# Tuning a minibinder against a sigma 54-interacting transcriptional regulator

The binder covers a largely nonpolar surface on a sigma 54-interacting transcriptional regulator from Enterobacteriaceae. This surface runs from an extended stretch near the start of the target chain, across a helix, to a proline and two arginines.

Target sequence: LNVLISGETGTGKELVAKAIHEASPRAVNPLVYLNCAALPESVAESELFGHVKGAVTGAISNRSGKFEMADNGTLFLDEIGELSLALQAKLLRVLQYGDIQRVGDDRSLRVDVRVLAAT

Starting binder, 90 residues: EELDIDKSDALIVIRENPDGSFDVKVYEIDKDRLELLRRARVKSVEELKEFLSPYLKRFPNVLFGLILPDDDVKMAGGDNPAKILEELLQ

Here is the predicted structure of the unmutated complex.
């Protein structure tokens, strides 16, 4: 379920997300962080969803994305407004259906991730 | 929903357990730090309200996180924390 936290202090938002995660049944599972502002769109897509070998420039191996890393846990997405509208739409579909696809792969993977977002 | 941490004086995280008890942590928010002030396990909504009452009076603006037994999370916040807590627990 989506929660949007705003504020000028980025580390405070991360600490709120950590407090929620640690109080929840997901506490034994990963809390994964991604700052969306630091990355070009193609890098951000690969960080979120992973890629298969050869799917993007420099993809010498398959890579799991942040959603896979956060499976059964919590994913904190900081500066979510920095993502393109297209990538934000893809995120919404993932939140609705729980399926992801690695960049370059037609197969879907099921994930169960609590997403906390910040601006 | 948009919740503004910069306006919030405290974070209160409440976990409702399957047996109806609650695990509660009260944090003071100081810019980009959280200081844990108190935690408790309480057995009912009535005990939860009694435990939180001094903090709801102390802090004008409170951010709440409620973790439900089914693992759903509700968050709410604002400048009338007693009212917000009542609405959150419905």
């Amino acid at each position: 379920l989506n929660v949007l936290i705003s504020g000028e202090t980025g580390t405070g938002k991360e600490l709120v997300a950590k407090a929620i995660h640690e109080a929840s049944p997901r506490a034994v599972n990963p809390l994964v962080y991604l700052n969306c502002a630091a990355l070009p769109e193609s890098v951000a897509e690969s960080e979120l969803f992973g890629h298969v070998k050869g799917a993007v420039t420099g993809a010498i191996s398959n890579r799991s994305g942040k959603f896979e890393m956060a499976d059964n846990g919590t994913l904190f997405l900081d500066e979510i407004g920095e993502l393109s509208l297209a990538l934000q739409a893809k995120l919404l579909r993932v939140l609705q259906y729980g399926d992801i696809q690695r960049v370059g792969d037609d197969r879907s993977l099921r994930v169960d991730v609590r997403v906390l977002a910040a601006t | 929903e948009e919740l503004d941490i910069d306006k919030s004086d405290a974070l209160i995280v409440i976990r409702e357990n399957p047996d109806g008890s609650f695990d509660v942590k009260v944090y003071e928010i100081d810019k980009d730090r959280l200081e844990l002030l108190r935690r408790a396990r309480v057995k009912s909504v009535e005990e939860l309200k009694e435990f939180l009452s001094p903090y709801l009076k102390r802090f004008p603006n409170v951010l709440f996180g409620l973790i439900l037994p089914d693992d759903d999370v509700k968050m709410a916040g604002g400048d009338n924390p007693a009212k917000i807590l009542e609405e959150l627990l419905q």

The binder's opening loop lies along target L4 to E8, and its strands cover target L15, V16, A19 and I20, reaching as far as P25, R26 and R114. All structures are computed, and every effect on binding is a prediction, not a measurement.

Each variant mutates the reference, meaning the best binder so far, and is compared with it.

## 1. L63F and M75I

For the L63F/M75I variant, the predicted result is a loss of binding relative to the reference. On binder strand 4, F63 keeps leucine's contact with target V16 and adds target I5. On strand 5, I75 still meets target V3 but loses I20, as does binder V13, while binder I5 loses target G12. Poorer coverage of the helix may outweigh the new contact, though either mutation could be responsible.

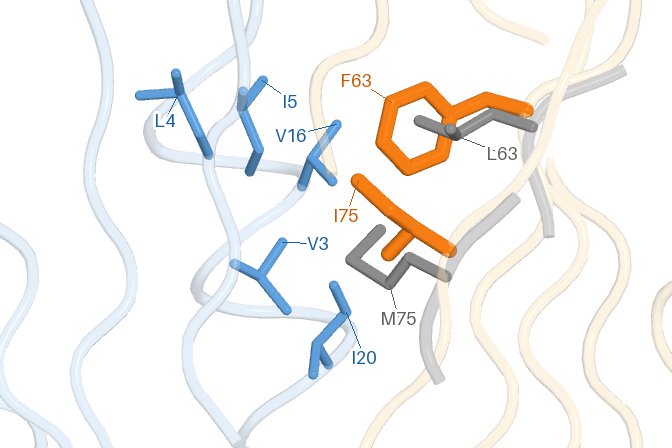
L63F and M75I near target V3, I5, V16 and I20, with old side chains gray, new ones orange and target residues blue. In every panel, a dashed line is a polar contact in that particular model; the text counts only contacts that most of the models share.

## 2. D4Y and D71M

Assuming the binder acquires D4Y and D71M, the complex is expected to be far less stable. The model finds no reliable placement for this variant. In the reference, binder D4 only grazes target S6 and G7, whereas D71, on strand 5, forms salt bridges with target R26 and R114. Losing that charge is a plausible cause, but the tyrosine may contribute.

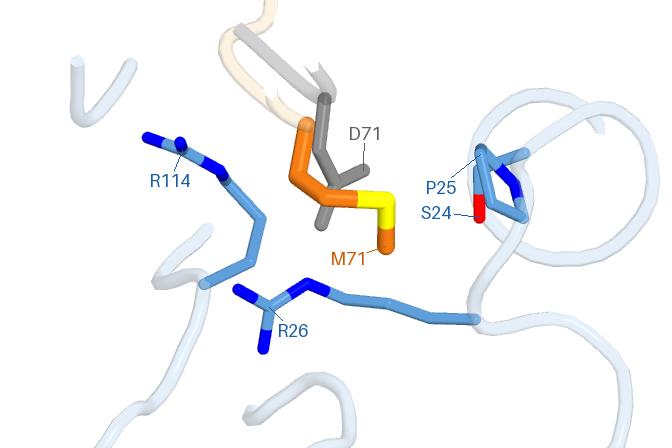
D71M beside target P25, R26 and R114.

## 3. D71E

Applied to this binder, D71E is predicted to be detrimental to binding. Glutamate keeps the contact with target P25, the R26 salt bridge and a backbone hydrogen bond to R114, but loses the R114 salt bridge. Binder I67 gains target I20. In this setting, the longer side chain seems less able to engage both arginines.

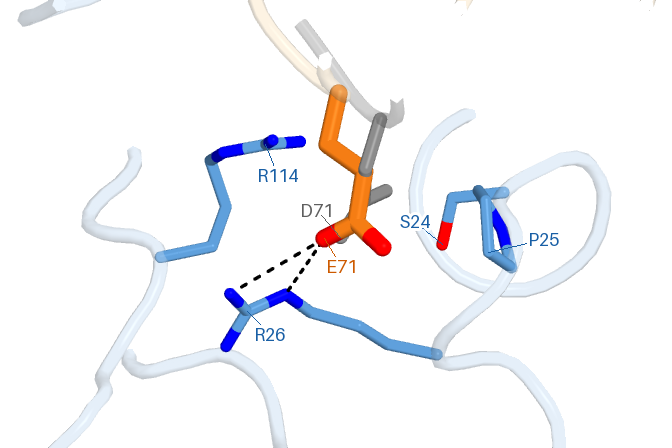
D71E with target P25, R26 and R114.

## 4. R15N and D32Y

With R15N and D32Y installed, the binder is predicted to be far inferior. On binder strand 1, N15 preserves arginine's hydrogen bond to the backbone of target A23 but no longer rests against P25, presumably because it is too short. Binder loop residue D32 brushes target T11, G12 and L15, and Y32 brushes only L15. These modest changes do not fully explain so large a drop.

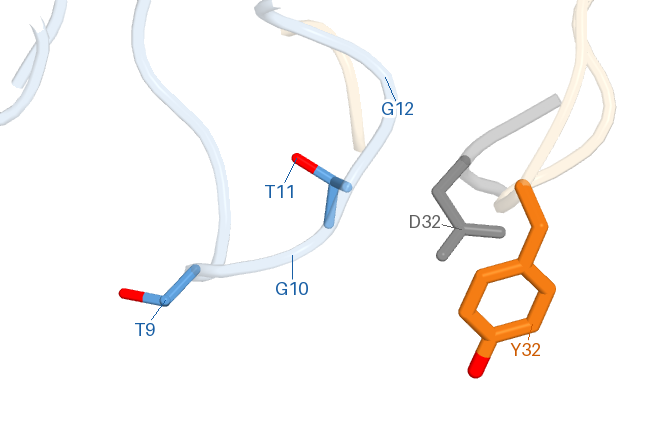
D32Y near target T9, T11 and G12.

## 5. L3I and Y27T

The L3I/Y27T variant shows a loss in predicted binding. In the binder's opening loop, I3 retains the backbone pairing with target L4 and S6 and adds another hydrogen bond to S6. On strand 2, Y27 lies against target A19, but the small threonine makes no lasting contact. Uncovering A19 is a likely cost, although it is not tested alone.

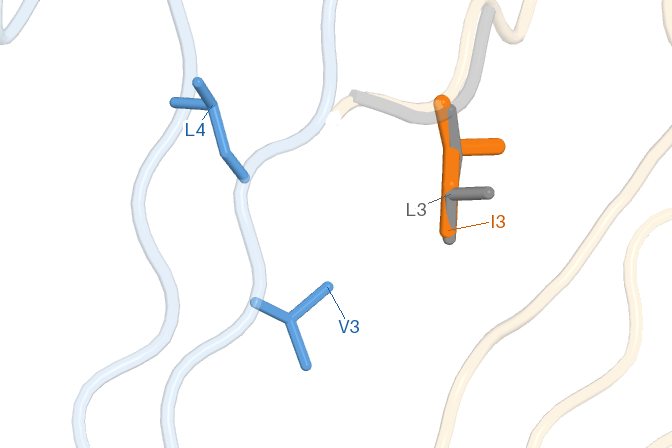
L3I alongside target V3 and L4.

## 6. L3P

Once the binder acquires L3P, the modelled complex is more stable. Proline has no backbone NH, and the hydrogen bond with target L4 disappears, while the pairing with S6 stays and a second bond to S6 forms. Further away, binder I67 gains target I20, D71 settles against R26, and D72 forms a salt bridge with R114 as V73 leaves it. Proline may hold the loop in a shape that suits the whole interface. L3P enters the reference.

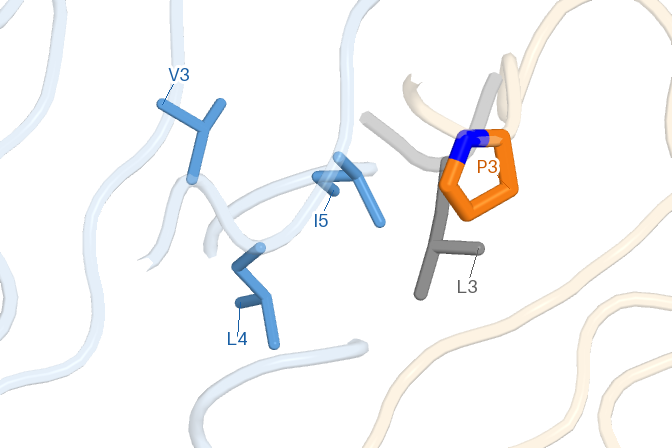
L3P next to target V3, L4 and I5.

## 7. K25R

K25R is predicted to be roughly neutral for binding. On binder strand 2, lysine has no persistent target contact, while arginine reaches target A23. This extra touch apparently adds little, and the reference keeps K25.

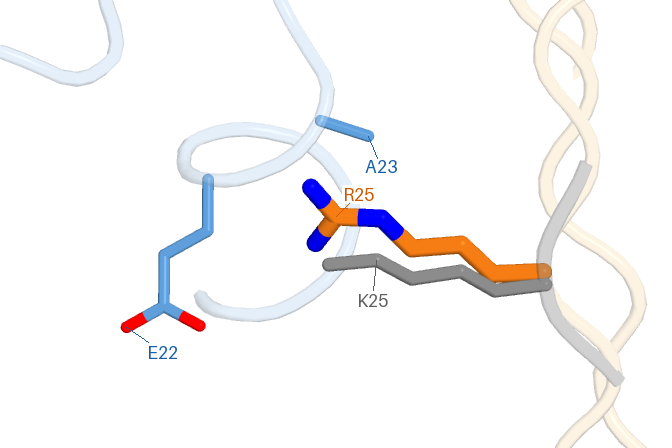
K25R near target E22 and A23.

## 8. P3I

With P3I installed, the binder is expected to be inferior. Isoleucine makes the same hydrogen bonds to target S6 as proline. However, the contact of binder I67 with target I20 and the salt bridge of binder D72 with R114 both vanish, while D72 gains a hydrogen bond to the backbone of target L1. This suggests that proline's value lies in shaping the backbone, beyond those local bonds.

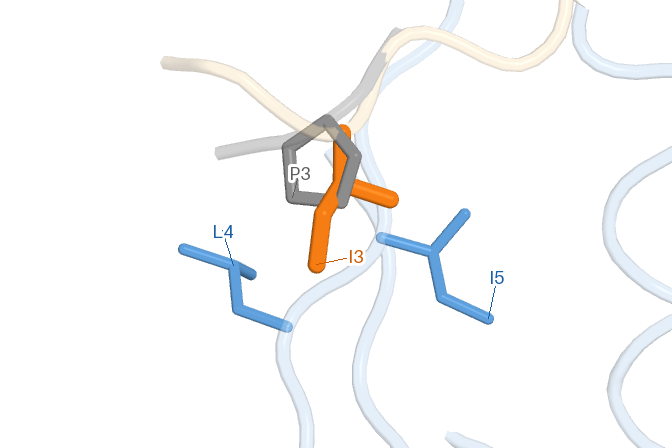
P3I beside target L4 and I5.

## 9. I5V and D71E

For I5V with D71E, the predicted result is a gain over the reference. Binder V5 keeps the loop's backbone pairing with target S6 and its contacts with G12, K13 and V16, and it also meets target I5. Binder E71 rests on target P25 instead of R26, preserving the R26 salt bridge and the backbone hydrogen bond to R114.

D71E alone scores worse in variant 3, so valine's fit may drive the gain. Yet D71 in the proline-bearing reference already lacks its R114 salt bridge, so glutamate may now cost less. Both mutations are carried forward.

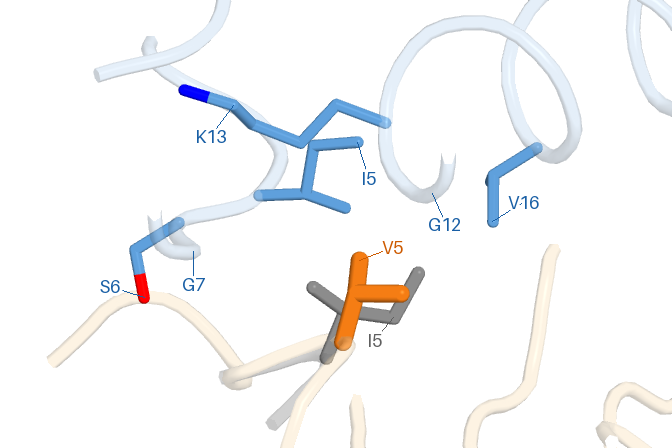
I5V among target I5, S6, G12, K13 and V16.

## 10. V5I and R15E

Given V5I and R15E, the complex is computed to be much less stable. Binder I5 holds on to target S6, G12 and V16 but loses target I5 and K13, and binder D6 no longer lies against E8. E15 gives up arginine's hydrogen bond to target A23 and only skims P25. Both sites lose contacts, so the cost cannot be assigned to one.

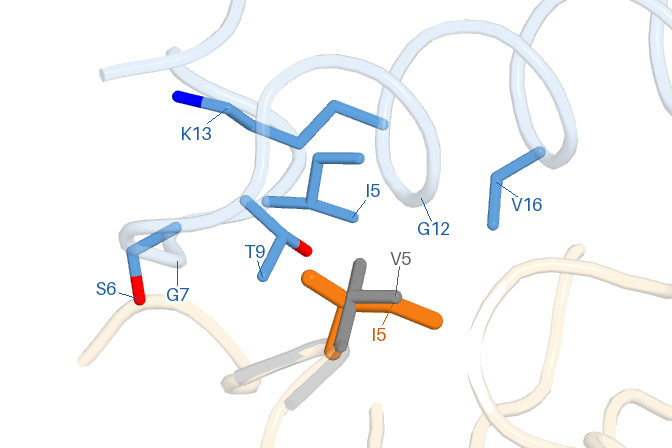
V5I surrounded by target I5, S6, G12, K13 and V16.

## 11. L11K and L63R

Together, L11K and L63R are predicted to be severely detrimental to binding. No trustworthy docked arrangement emerges. In the reference, both leucines, on binder strands 1 and 4, press on target V16. Burying two positive charges against this nonpolar side chain would probably be costly, since they would shed water without gaining a partner.

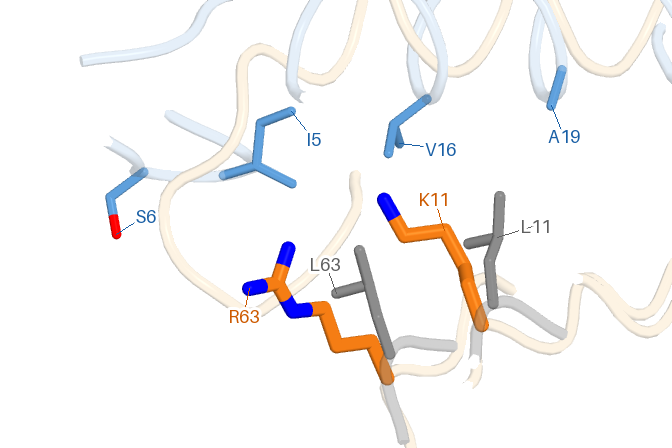
L11K and L63R, with the variant laid onto the earlier design's pose, near target I5, V16 and A19.

## 12. P3Y and E71W

Carrying P3Y and E71W, the binder is predicted to be markedly inferior. Y3 keeps only the backbone pairing with target S6. W71 lies against target P25 and R26 but loses the salt bridge and the hydrogen bond to R114. Binder E2, V5 and V13 also lose target V3, K13 and I20, respectively. Aromatic bulk seems a poor substitute for loop rigidity and charge pairing.

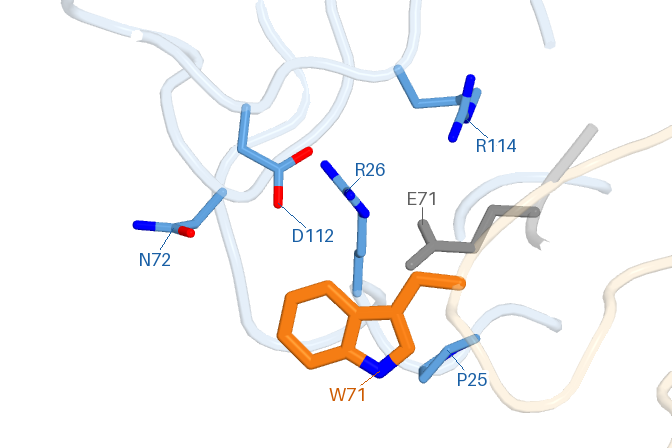
E71W near target P25, R26 and R114.

## 13. V5Y and L63R

The V5Y/L63R variant suffers a large loss in predicted binding. Binder Y5 abandons valine's site on the helix and its pairing with target S6, lying instead against G7 and E8. R63 leaves target V16 and merely grazes S6. Binder P3 also loses its S6 pairing, and E2 loses target V3 and I5. An oversized ring and a charge at the nonpolar center may each help displace the binder.

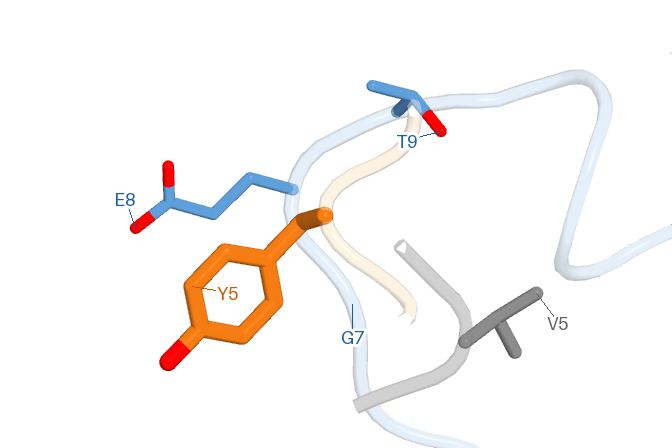
V5Y near target G7, E8 and T9, with the old binder laid onto the new pose.

## 14. I67T and D70N

If the binder takes on I67T and D70N, the complex is expected to be less stable. On binder strand 4, I67 sits against target I20, A23 and S24, whereas the smaller, more polar threonine only brushes I20, P25 and R114. Binder D70 has a faint contact with target R114, which asparagine lacks. Reduced nonpolar packing is the likelier cause, though the lost charge could also matter.

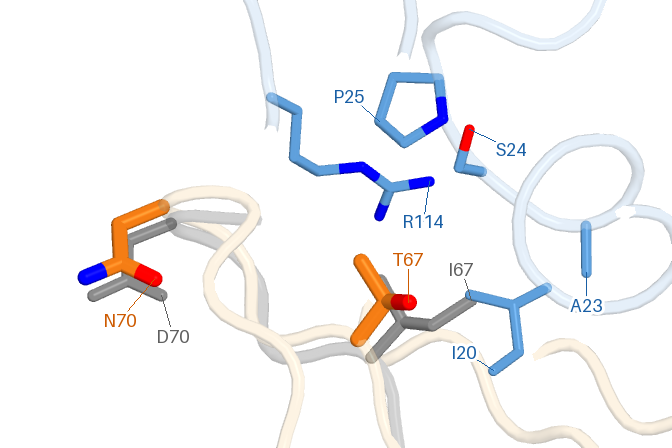
I67T and D70N near target I20, A23, S24, P25 and R114.

## 15. I67Y

I67Y is predicted to be strongly detrimental to binding. Tyrosine keeps target I20 and S24 but trades A23 for P25, and distant binder D6 stops resting on target E8. Taken with the threonine variant, this suggests that the end of the target helix suits a medium-sized aliphatic side chain.

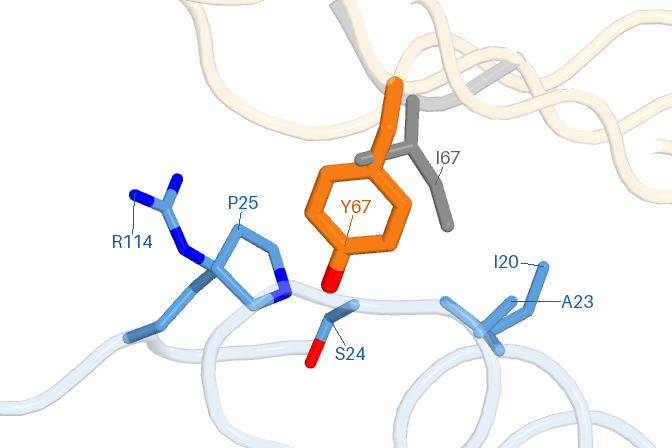
I67Y against target I20, A23, S24 and P25.

## 16. D4N and S8M

With D4N and S8M in its opening loop, the binder is predicted to be superior. N4 grazes target S6 and G7 just as aspartate does, and neither serine nor methionine at binder position 8 makes a steady contact. Binder V5 even loses target K13, and D6 no longer lies against E8. The contacts do not explain the gain, though removing a negative charge near target E8 might help. Both mutations join the reference.

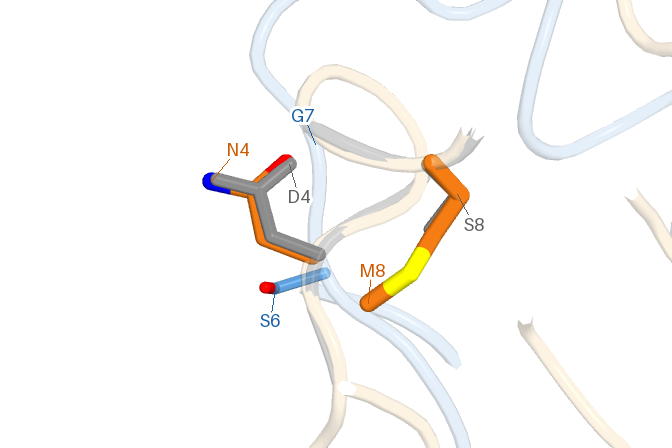
D4N and S8M, with target S6 and G7.

## 17. E71D and D72P

For E71D with D72P, the prediction is a large loss of binding. The model cannot settle on a bound position. In the reference, binder E71 engages target P25, R26 and R114, while D72 only brushes R114. Aspartate works at position 71 in earlier references, so suspicion falls on proline distorting strand 5, although this variant does not isolate it.

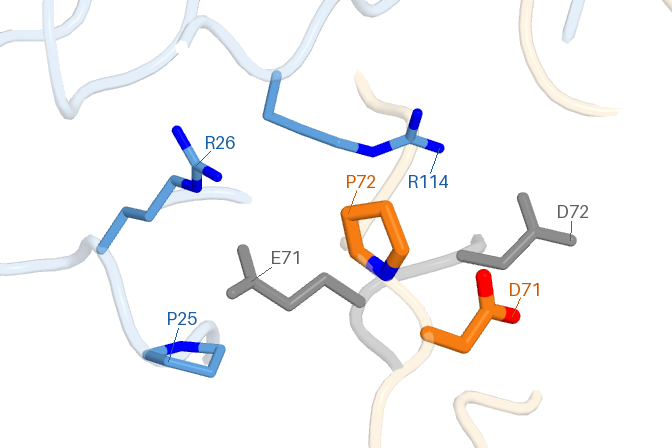
E71D and D72P, with the variant laid onto the earlier design's pose, near target P25, R26 and R114.

## 18. R15K

Assuming the binder acquires R15K, the modelled complex is about as stable as before. In this reference, binder R15 simply rests against target P25, and lysine does the same. A long, positively charged side chain of either kind appears sufficient. The reference keeps R15.

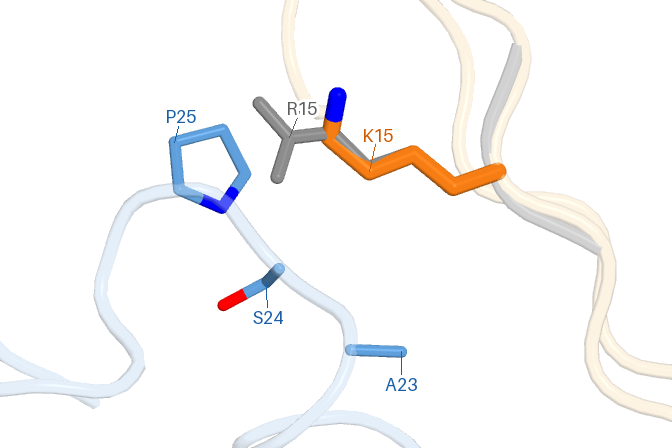
R15K beside target A23, S24 and P25.

## What this target wants from a binder

The best design combines L3P, D4N, I5V, S8M and D71E. Its predicted binding is far better than that of the starting binder, and its interface is modelled with confidence.

Final sequence: EEPNVDKMDALIVIRENPDGSFDVKVYEIDKDRLELLRRARVKSVEELKEFLSPYLKRFPNVLFGLILPDEDVKMAGGDNPAKILEELLQ

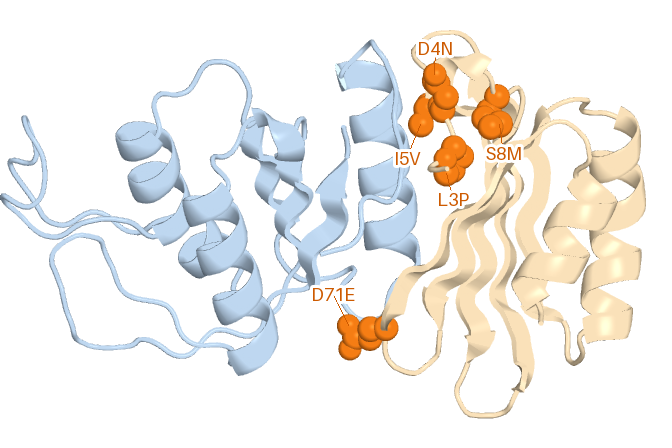
The final complex, with the target pale blue, the binder pale orange and side chains that differ from the start as orange spheres.

Along the target's extended stretch, the predictions favor backbone pairing with S6, with proline at binder position 3 and a compact valine at position 5 facing target I5, G12 and V16. Binder N4 and M8 are favored as a pair, for unclear reasons.

Over the helix, they favor close nonpolar packing. Binder L11 and L63 cover target V16, L34 covers L15, Y27 covers A19, and V13, I67, V73 and M75 gather around I20. Beyond the helix, they favor arginine or lysine at binder position 15 against target P25, and an acid at position 71 paired with target R26. Whether aspartate or glutamate serves better appears to depend on the rest of the binder.

The predictions disfavor charges facing target V16, aromatic residues at binder positions 3, 5, 67 and 71, small polar residues at 15, 27 and 67, and proline at 72. Most of these warnings come from paired mutations, so the evidence is most direct for keeping proline at position 3 and avoiding tyrosine at 67.